Side-chain swaps in a minibinder against ribonuclease VapC

The site on this VapC ribonuclease, from a Chloroflexaceae bacterium, poses a problem of mixed chemistry: nonpolar side chains lie among acids, arginines and exposed backbone, and one helical binder, 93 residues long, must accommodate them all. All structures and effects on binding described here come from computational prediction, not from laboratory measurement.

Target sequence: MRELIYWDSCVFISYLEGTPGRIVVLEDIVHHIRNNPNRLLVTSAVSKVEVAFVSYERSQQQLHPDIEAQIDQMWADDEVVEIADFHELIARRARDLIRKALTDGFRMKPYDATHLATAQALGVKEFHTYDDKLDKFDTLIGIPIIRPYTEYPRLPL

Starting binder: NEEDEKKLKEIASHVLYYAEKYIEARKAGSGSEAAEGKEKLEEYVDKALAFLMRYSIRRKRARKKGKKPSEEEEKIEARIISLLRLGDFVLSQ

Co-folded model of the target and the binder:
Amino acid sequence: MRELIYWDSCVFISYLEGTPGRIVVLEDIVHHIRNNPNRLLVTSAVSKVEVAFVSYERSQQQLHPDIEAQIDQMWADDEVVEIADFHELIARRARDLIRKALTDGFRMKPYDATHLATAQALGVKEFHTYDDKLDKFDTLIGIPIIRPYTEYPRLPL
Amino acid sequence: NEEDEKKLKEIASHVLYYAEKYIEARKAGSGSEAAEGKEKLEEYVDKALAFLMRYSIRRKRARKKGKKPSEEEEKIEARIISLLRLGDFVLSQ
């Protein structure tokens, strides 16, 4: 049985951008999964919408075909990542999460609810994000919400 | 495959059973039995959704490796979707 690790869009953006302080861990995770068929990264199809451009393109106000190709290559990396479709049954669960969060005094954004509902339905082992505002929803979905980490760094230097 | 069929049959039997229990308890005006039936129905509907999502991922990955889905596999997915829609409908009552 494959162990699923959920990445939301901000983790994929950090991976694409090579964000300092994040990229070494993220590359180690990808390397481990590529060499260990018992794990897989999963995300929602909504991530393909959210990962539209990188911060360099925004700062330049100019799109670069090479960056778009890198985005496409990332999603095509079938050994490492799989996209879960945004089924209407998942949309119903996302709405349920939004309504539950409201009764707990929190406003859950629709795109966050989509990620959380997808992760919950898949029964992922962990939900990885750099958005600490999501951490409080771990009890709501019954899944640890944490920062990306690796048990298997590539090399000690 | 054989393990998937067994798991689907188990999930489906529980969804149908607790859907009936919930409806009967509601008609009888038994609030405690209705609440218990609803909770169990929700549990098995959630299990059915998990099965669908993981099954769909496995089918997608098999197709990427060149395996064509069989007619039986398509019927399994359709049965799960129908079961989920029934469960959701009963829960909305």

Each variant is built on the running best, initially the starting binder, and its swaps are dropped unless stated otherwise. Residues belong to the binder unless marked as the target's.

Variant 1. Phenylalanine goes in place of Leu52, a second-helix residue that grazes target Leu89. The variant is flagged as probably tighter than the running best, and the swap is kept. Phe52 packs against target His87, plausibly because a broad aromatic ring reaches a surface that leucine cannot.

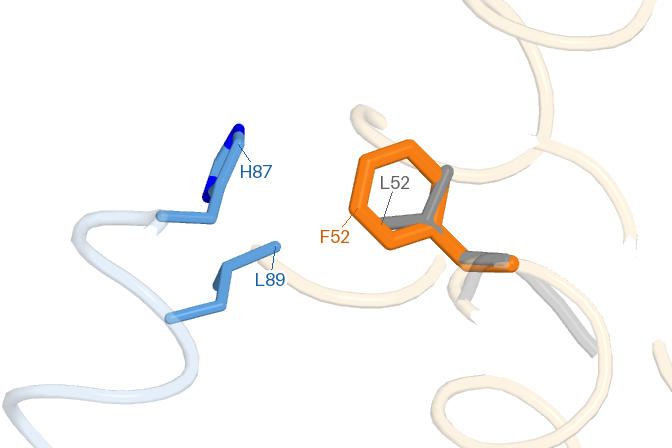
Phenylalanine (orange) in place of Leu52 (gray), with target His87 and Leu89 (blue). Each close-up shows one of several predicted models, with close polar atoms joined by dashes; the text follows the consensus of the predictions, so the two can differ.

Variant 2. Asparagine goes in place of Ala50, which skims target Ala121, and arginine in place of Lys64, which forms salt bridges with target Asp78 and Glu82. With these swaps, predicted binding goes up, and both are carried forward. Asn50 hydrogen-bonds to the backbone of target Ala121 and Leu122, Arg64 keeps both bridges, and Met53 gains contact with target Ala121. The new hydrogen bonds may explain the gain, but neither swap is tried alone.

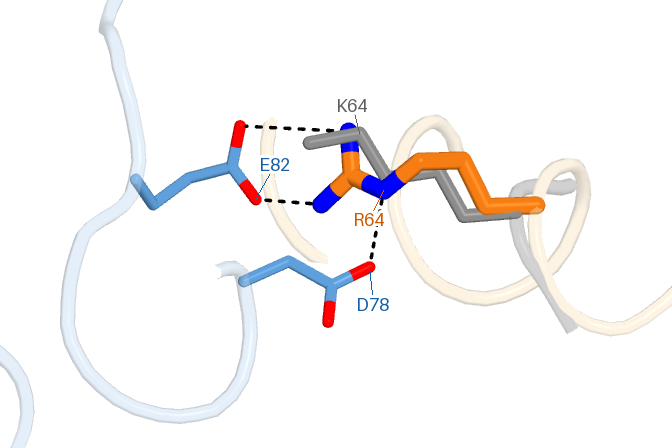
Arginine in place of Lys64, with target Asp78 and Glu82.

Variant 3. This variant has glutamine in place of Arg54, phenylalanine in place of Ile57 and glutamine in place of Arg61. Arg54 hydrogen-bonds to the backbone of target Arg2, Leu122 and Gly123; Ile57 rests on target Glu82; Arg61 bridges to that acid and bonds to the backbone of target Asp78. The predicted verdict is strongly detrimental. Phe57 gains extensive nonpolar packing and Gln54 bonds to target Ala121, but the arginines' polar contacts vanish, as do Asn50's bonds to the target backbone. The added packing apparently cannot compensate.

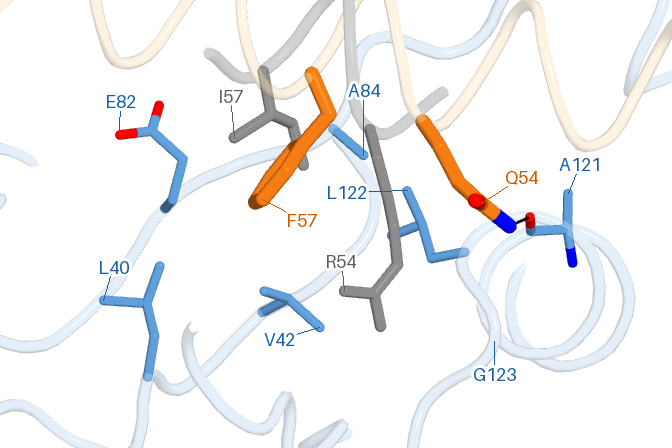
Phenylalanine in place of Ile57 and glutamine in place of Arg54, with target residues including Leu40, Glu82 and Leu122.

Variant 4. Threonine goes in place of Ile57, which lies against target Glu82. Against the running best, this swap likely loses on binding by a wide margin. Thr57 still touches the acid, but Lys60 loses its bridge to it and Arg61 leaves target Leu40. Isoleucine's nonpolar bulk may hold these neighbors in position.

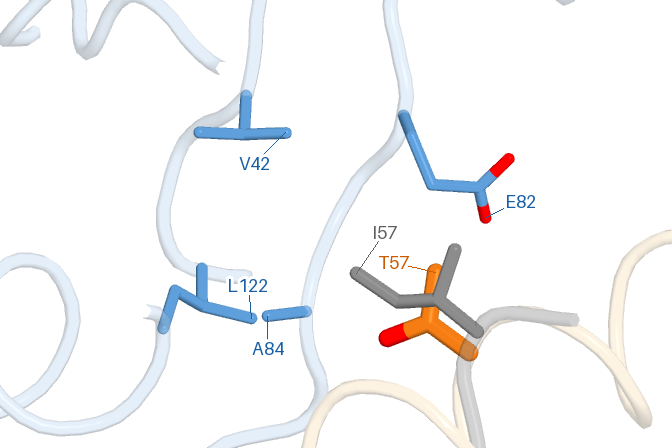
Threonine in place of Ile57, with target Val42, Glu82, Ala84 and Leu122.

Variant 5. Leucine goes in place of Met53, valine in place of Arg64 and phenylalanine in place of Leu84. Met53 packs on target Ile90, Ala121 and Leu122, Arg64 pairs with two acids, and Leu84, in the third helix, contacts target Leu89. The variant is expected to bind far less strongly than the running best. Leu53 keeps the same partners, while Phe84 adds target Arg93 and Asp88 switches from that arginine to target Arg92. Val64 forfeits both salt bridges, a plausible contributor.

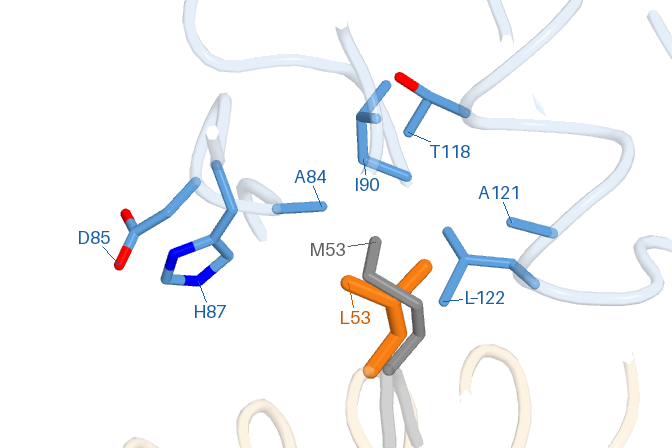
Leucine in place of Met53, with target residues including Ile90, Ala121 and Leu122.

Variant 6. Valine goes in place of Leu49, which packs on target Ile90, Arg93 and Ala121, and lysine in place of the backbone-binding Arg54. The pair is flagged as probably looser than the running best. Val49 retains only target Arg93, and Lys54 merely rests on target Met1. Both lost packing and lost hydrogen bonds could contribute.

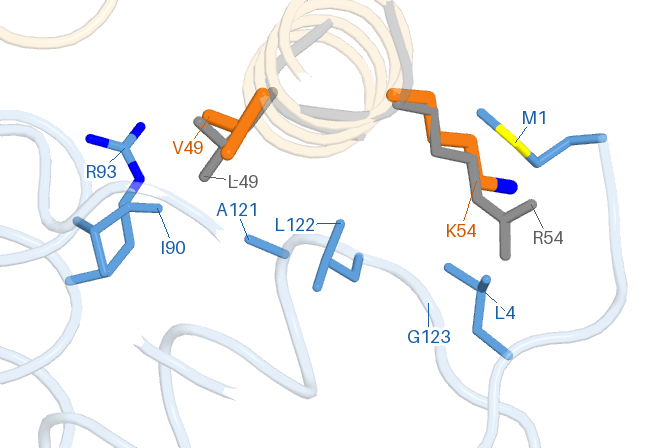
Lysine in place of Arg54 and valine in place of Leu49, with target residues including Met1, Ile90 and Arg93.

Variant 7. Lysine goes in place of Arg54, isoleucine in place of Arg61 and valine in place of Ile81. Both arginines bond to the target backbone, while Ile81 brushes target His87. With these swaps, modelled binding goes down. Lys54 and Ile61 make only glancing contacts, and Val81 makes no steady one. Lysine preserves charge but seemingly cannot reproduce the multiple hydrogen bonds of arginine's guanidinium group.

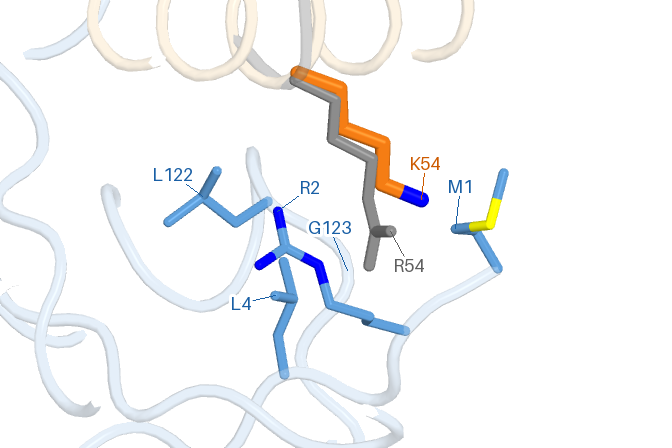
Lysine in place of Arg54, with target Met1, Arg2, Leu4, Leu122 and Gly123.

Variant 8. Lysine goes in place of Arg61, which contacts target Leu40, Asp78 and Glu82, and phenylalanine in place of both Leu84, on target Leu89, and Arg85, paired with target Glu88. The computed verdict is detrimental. Both rings find packing, but Lys61 retains only an unfavorable closeness to target Arg2. Salt bridges disappear at positions 61 and 85, and between Lys60 and target Glu82, probably outweighing that packing.

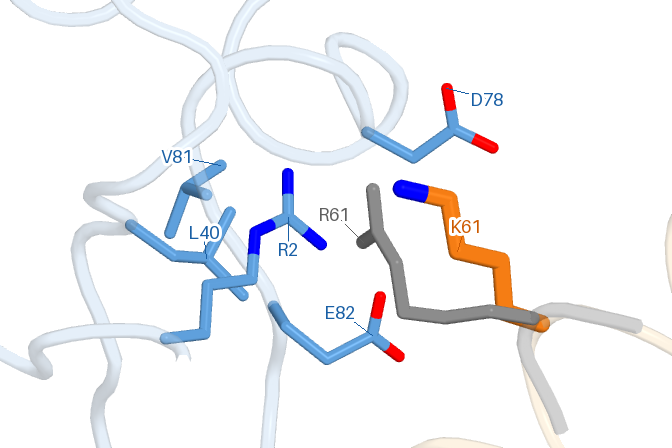
Lysine in place of Arg61, with target Arg2, Leu40, Asp78, Val81 and Glu82.

Variant 9. Phenylalanine goes in place of both Arg61, a partner of target Glu82, and Leu84, which touches target Leu89. Against the running best, this combination likely loses heavily on binding. Phe61 packs on target Arg2, removing the like-charge pairing but also the salt bridge and backbone bond. Phe84 again reaches target Arg93 as Asp88 parts from it, so either swap may be responsible.

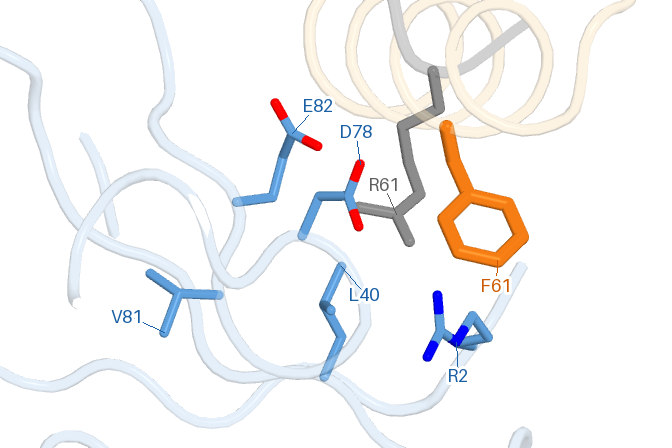
Phenylalanine in place of Arg61, with target Arg2, Leu40, Asp78, Val81 and Glu82.

Variant 10. Glutamate goes in place of Arg64, which bridges to target Asp78 and Glu82. The variant is predicted to bind much less strongly than the running best. Glu64 puts negative charge beside target Asp78, and Arg54, Lys60 and Arg61 each lose a contact. Repulsion probably unsettles the neighboring stretch of helix.

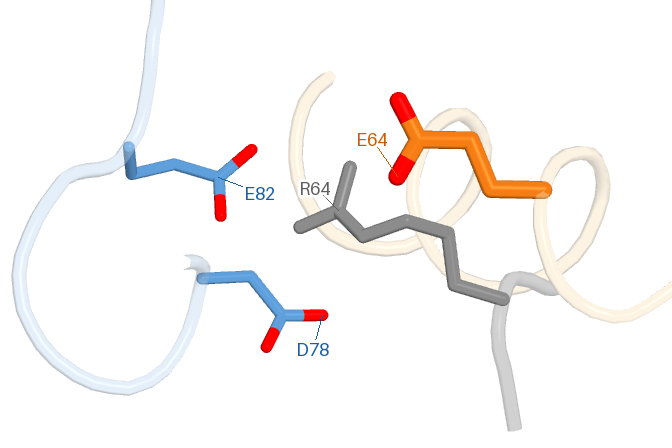
Glutamate in place of Arg64, with target Asp78 and Glu82.

Variant 11. Valine goes in place of Arg61, which pairs with target Glu82, and tyrosine in place of Leu84, on target Leu89. These swaps are flagged as probably looser than the running best. Tyr84 hydrogen-bonds to target Arg93, but the short Val61 hardly reaches the target, and Lys60, Arg64 and Asp88 each lose a salt bridge. The weakened charge network is a likely cause.

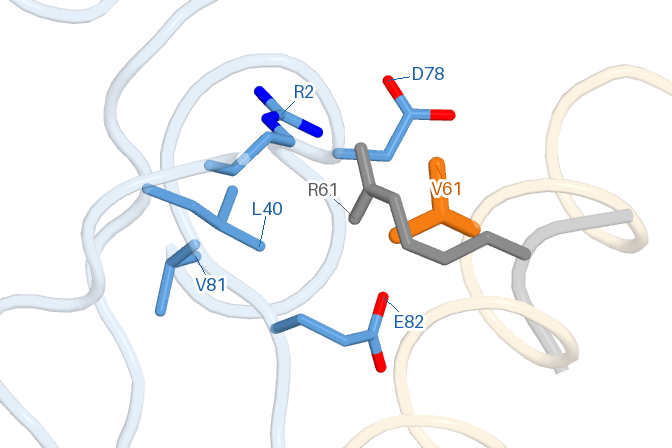
Valine in place of Arg61, with target Arg2, Leu40, Asp78, Val81 and Glu82.

Variant 12. Glutamate goes in place of Lys60, phenylalanine in place of Leu84 and leucine in place of Arg85. Lys60 bridges to target Glu82 and Asp85, Leu84 contacts target Leu89, and Arg85 pairs with target Glu88. With these swaps, predicted binding falls sharply. Glu60 faces the like charge of target Asp85, and Leu85 only skims target Leu89. Phe84's extra packing apparently cannot offset the lost charge pairing.

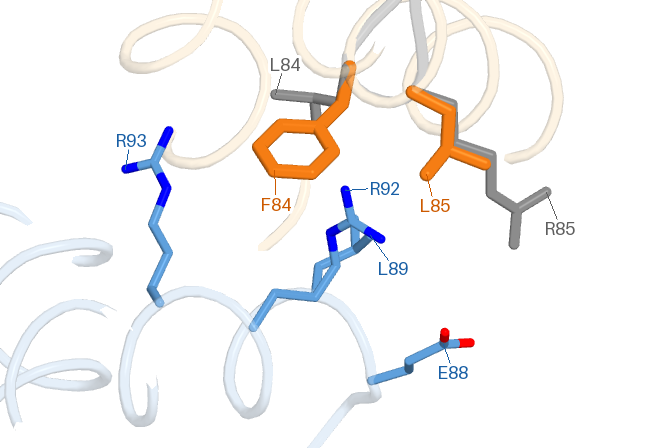
Phenylalanine in place of Leu84 and leucine in place of Arg85, with target Glu88, Leu89, Arg92 and Arg93.

Variant 13. Arginine goes in place of Ile57, which rests on target Glu82, and histidine in place of Lys60, which bridges two acids and bonds to the backbone of target Ile83. The modelled verdict is severely detrimental. Arg57 gains a bridge to target Glu82, but His60 barely reaches the target and Arg54 loses its bonds to target Leu122 and Gly123. The new charge pair seems a poor trade.

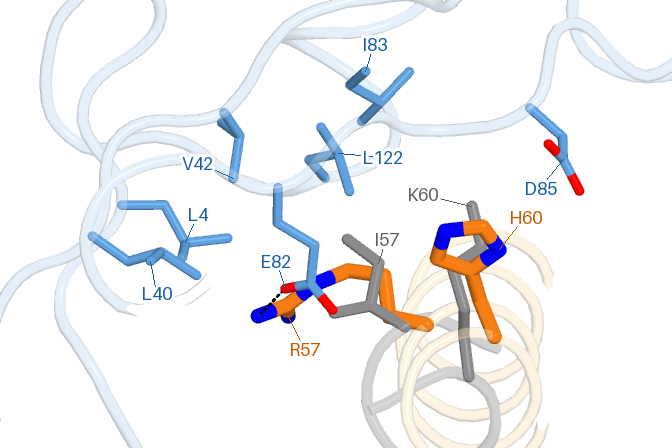
Arginine in place of Ile57 and histidine in place of Lys60, with target residues including Glu82, Ile83 and Asp85.

Variant 14. Proline goes in place of Glu20, valine in place of Ile76 and phenylalanine in place of Asp88. Only Asp88 steadily contacts the target, bridging to its Arg93. Against the running best, the trio likely wins on binding, and all three are kept. Phe88 packs on target Leu89 and Arg92, its backbone hydrogen-bonds to the latter, and Ile81 gains contact with target Leu89. This packing may explain the gain, although Pro20 and Val76, still without steady contacts, could act indirectly.

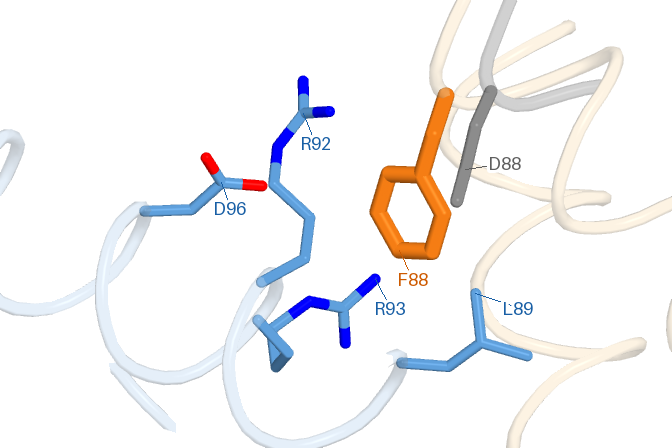
Phenylalanine in place of Asp88, with target Leu89, Arg92, Arg93 and Asp96.

Variant 15. Valine goes in place of Phe52, which packs on target His87. The variant is expected to bind far more weakly than the running best. Val52 has no stable target contact, and Met53, Ile57 and Phe88 each lose one. As with the original leucine, a smaller side chain appears to fall short.

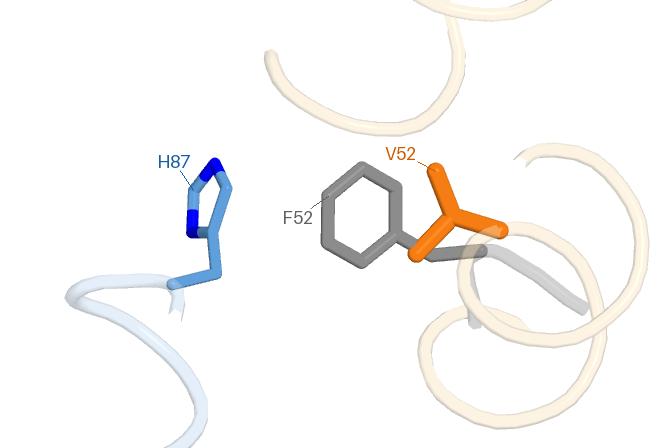
Valine in place of Phe52, with target His87.

Variant 16. Phenylalanine goes in place of Arg61, which bridges to target Glu82, and asparagine in place of Phe88, which covers target Leu89 and Arg92. The pair is flagged as probably looser than the running best. Phe61 makes only faint contacts and Asn88 keeps only packing on target Arg92. A new bridge from Lys65 to target Asp78 seems insufficient compensation.

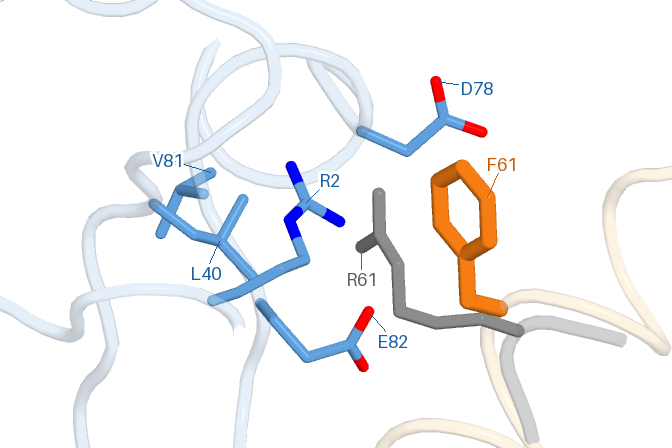
Phenylalanine in place of Arg61, with target Arg2, Leu40, Asp78, Val81 and Glu82.

Variant 17. Glycine goes in place of Glu3, aspartate in place of Arg79 and asparagine in place of Arg85. Only Arg85 has a steady target partner, Glu88. With these swaps, computed binding drops steeply. Asn85 loses the bridge and just brushes target Leu89. That loss may not explain the whole drop, since glycine and aspartate could also destabilize the binder's helices.

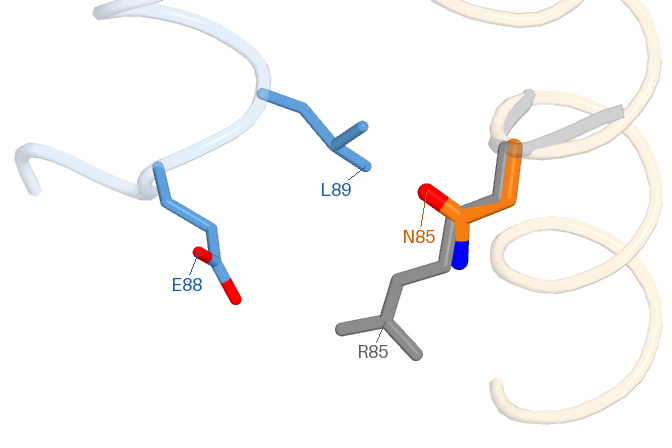
Asparagine in place of Arg85, with target Glu88 and Leu89.

The best design overall is variant 14, combining Pro20, Asn50, Phe52, Arg64, Val76 and Phe88. It is predicted to bind far better than the starting binder, with a confidently modelled interface.

Final binder: NEEDEKKLKEIASHVLYYAPKYIEARKAGSGSEAAEGKEKLEEYVDKALNFFMRYSIRRKRARRKGKKPSEEEEKVEARIISLLRLGFFVLSQ

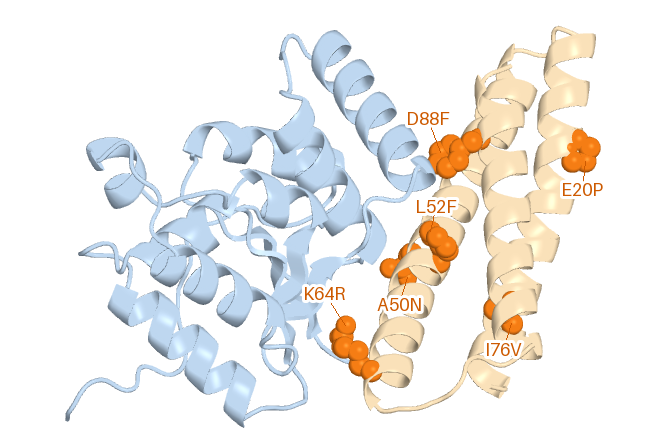
The final complex, with the target pale blue, the binder pale orange and side chains that differ from the start as orange spheres.

The predictions favor a binder whose second helix carries most of the interface. Lys60, Arg61 and Arg64 supply positive charge for target Asp78, Glu82 and Asp85, while Asn50 and Arg54 supply hydrogen bonds to the backbone around target Leu122. Leu49, Met53 and Ile57 provide nonpolar packing around target Ile90, Ala121 and Leu122, and position 52 favors an aromatic ring against target His87. On the third helix, the favored design covers target Leu89 with Ile81, Leu84 and Phe88 and pairs Arg85 with target Glu88.

The predictions disfavor acids facing the target's acidic patch, threonine at 57 and valine at 52. Every variant that replaces Arg54, Lys60, Arg61 or Arg85, or puts a ring at 84, is also predicted to bind less well, although those swaps always come with others and their individual costs remain uncertain.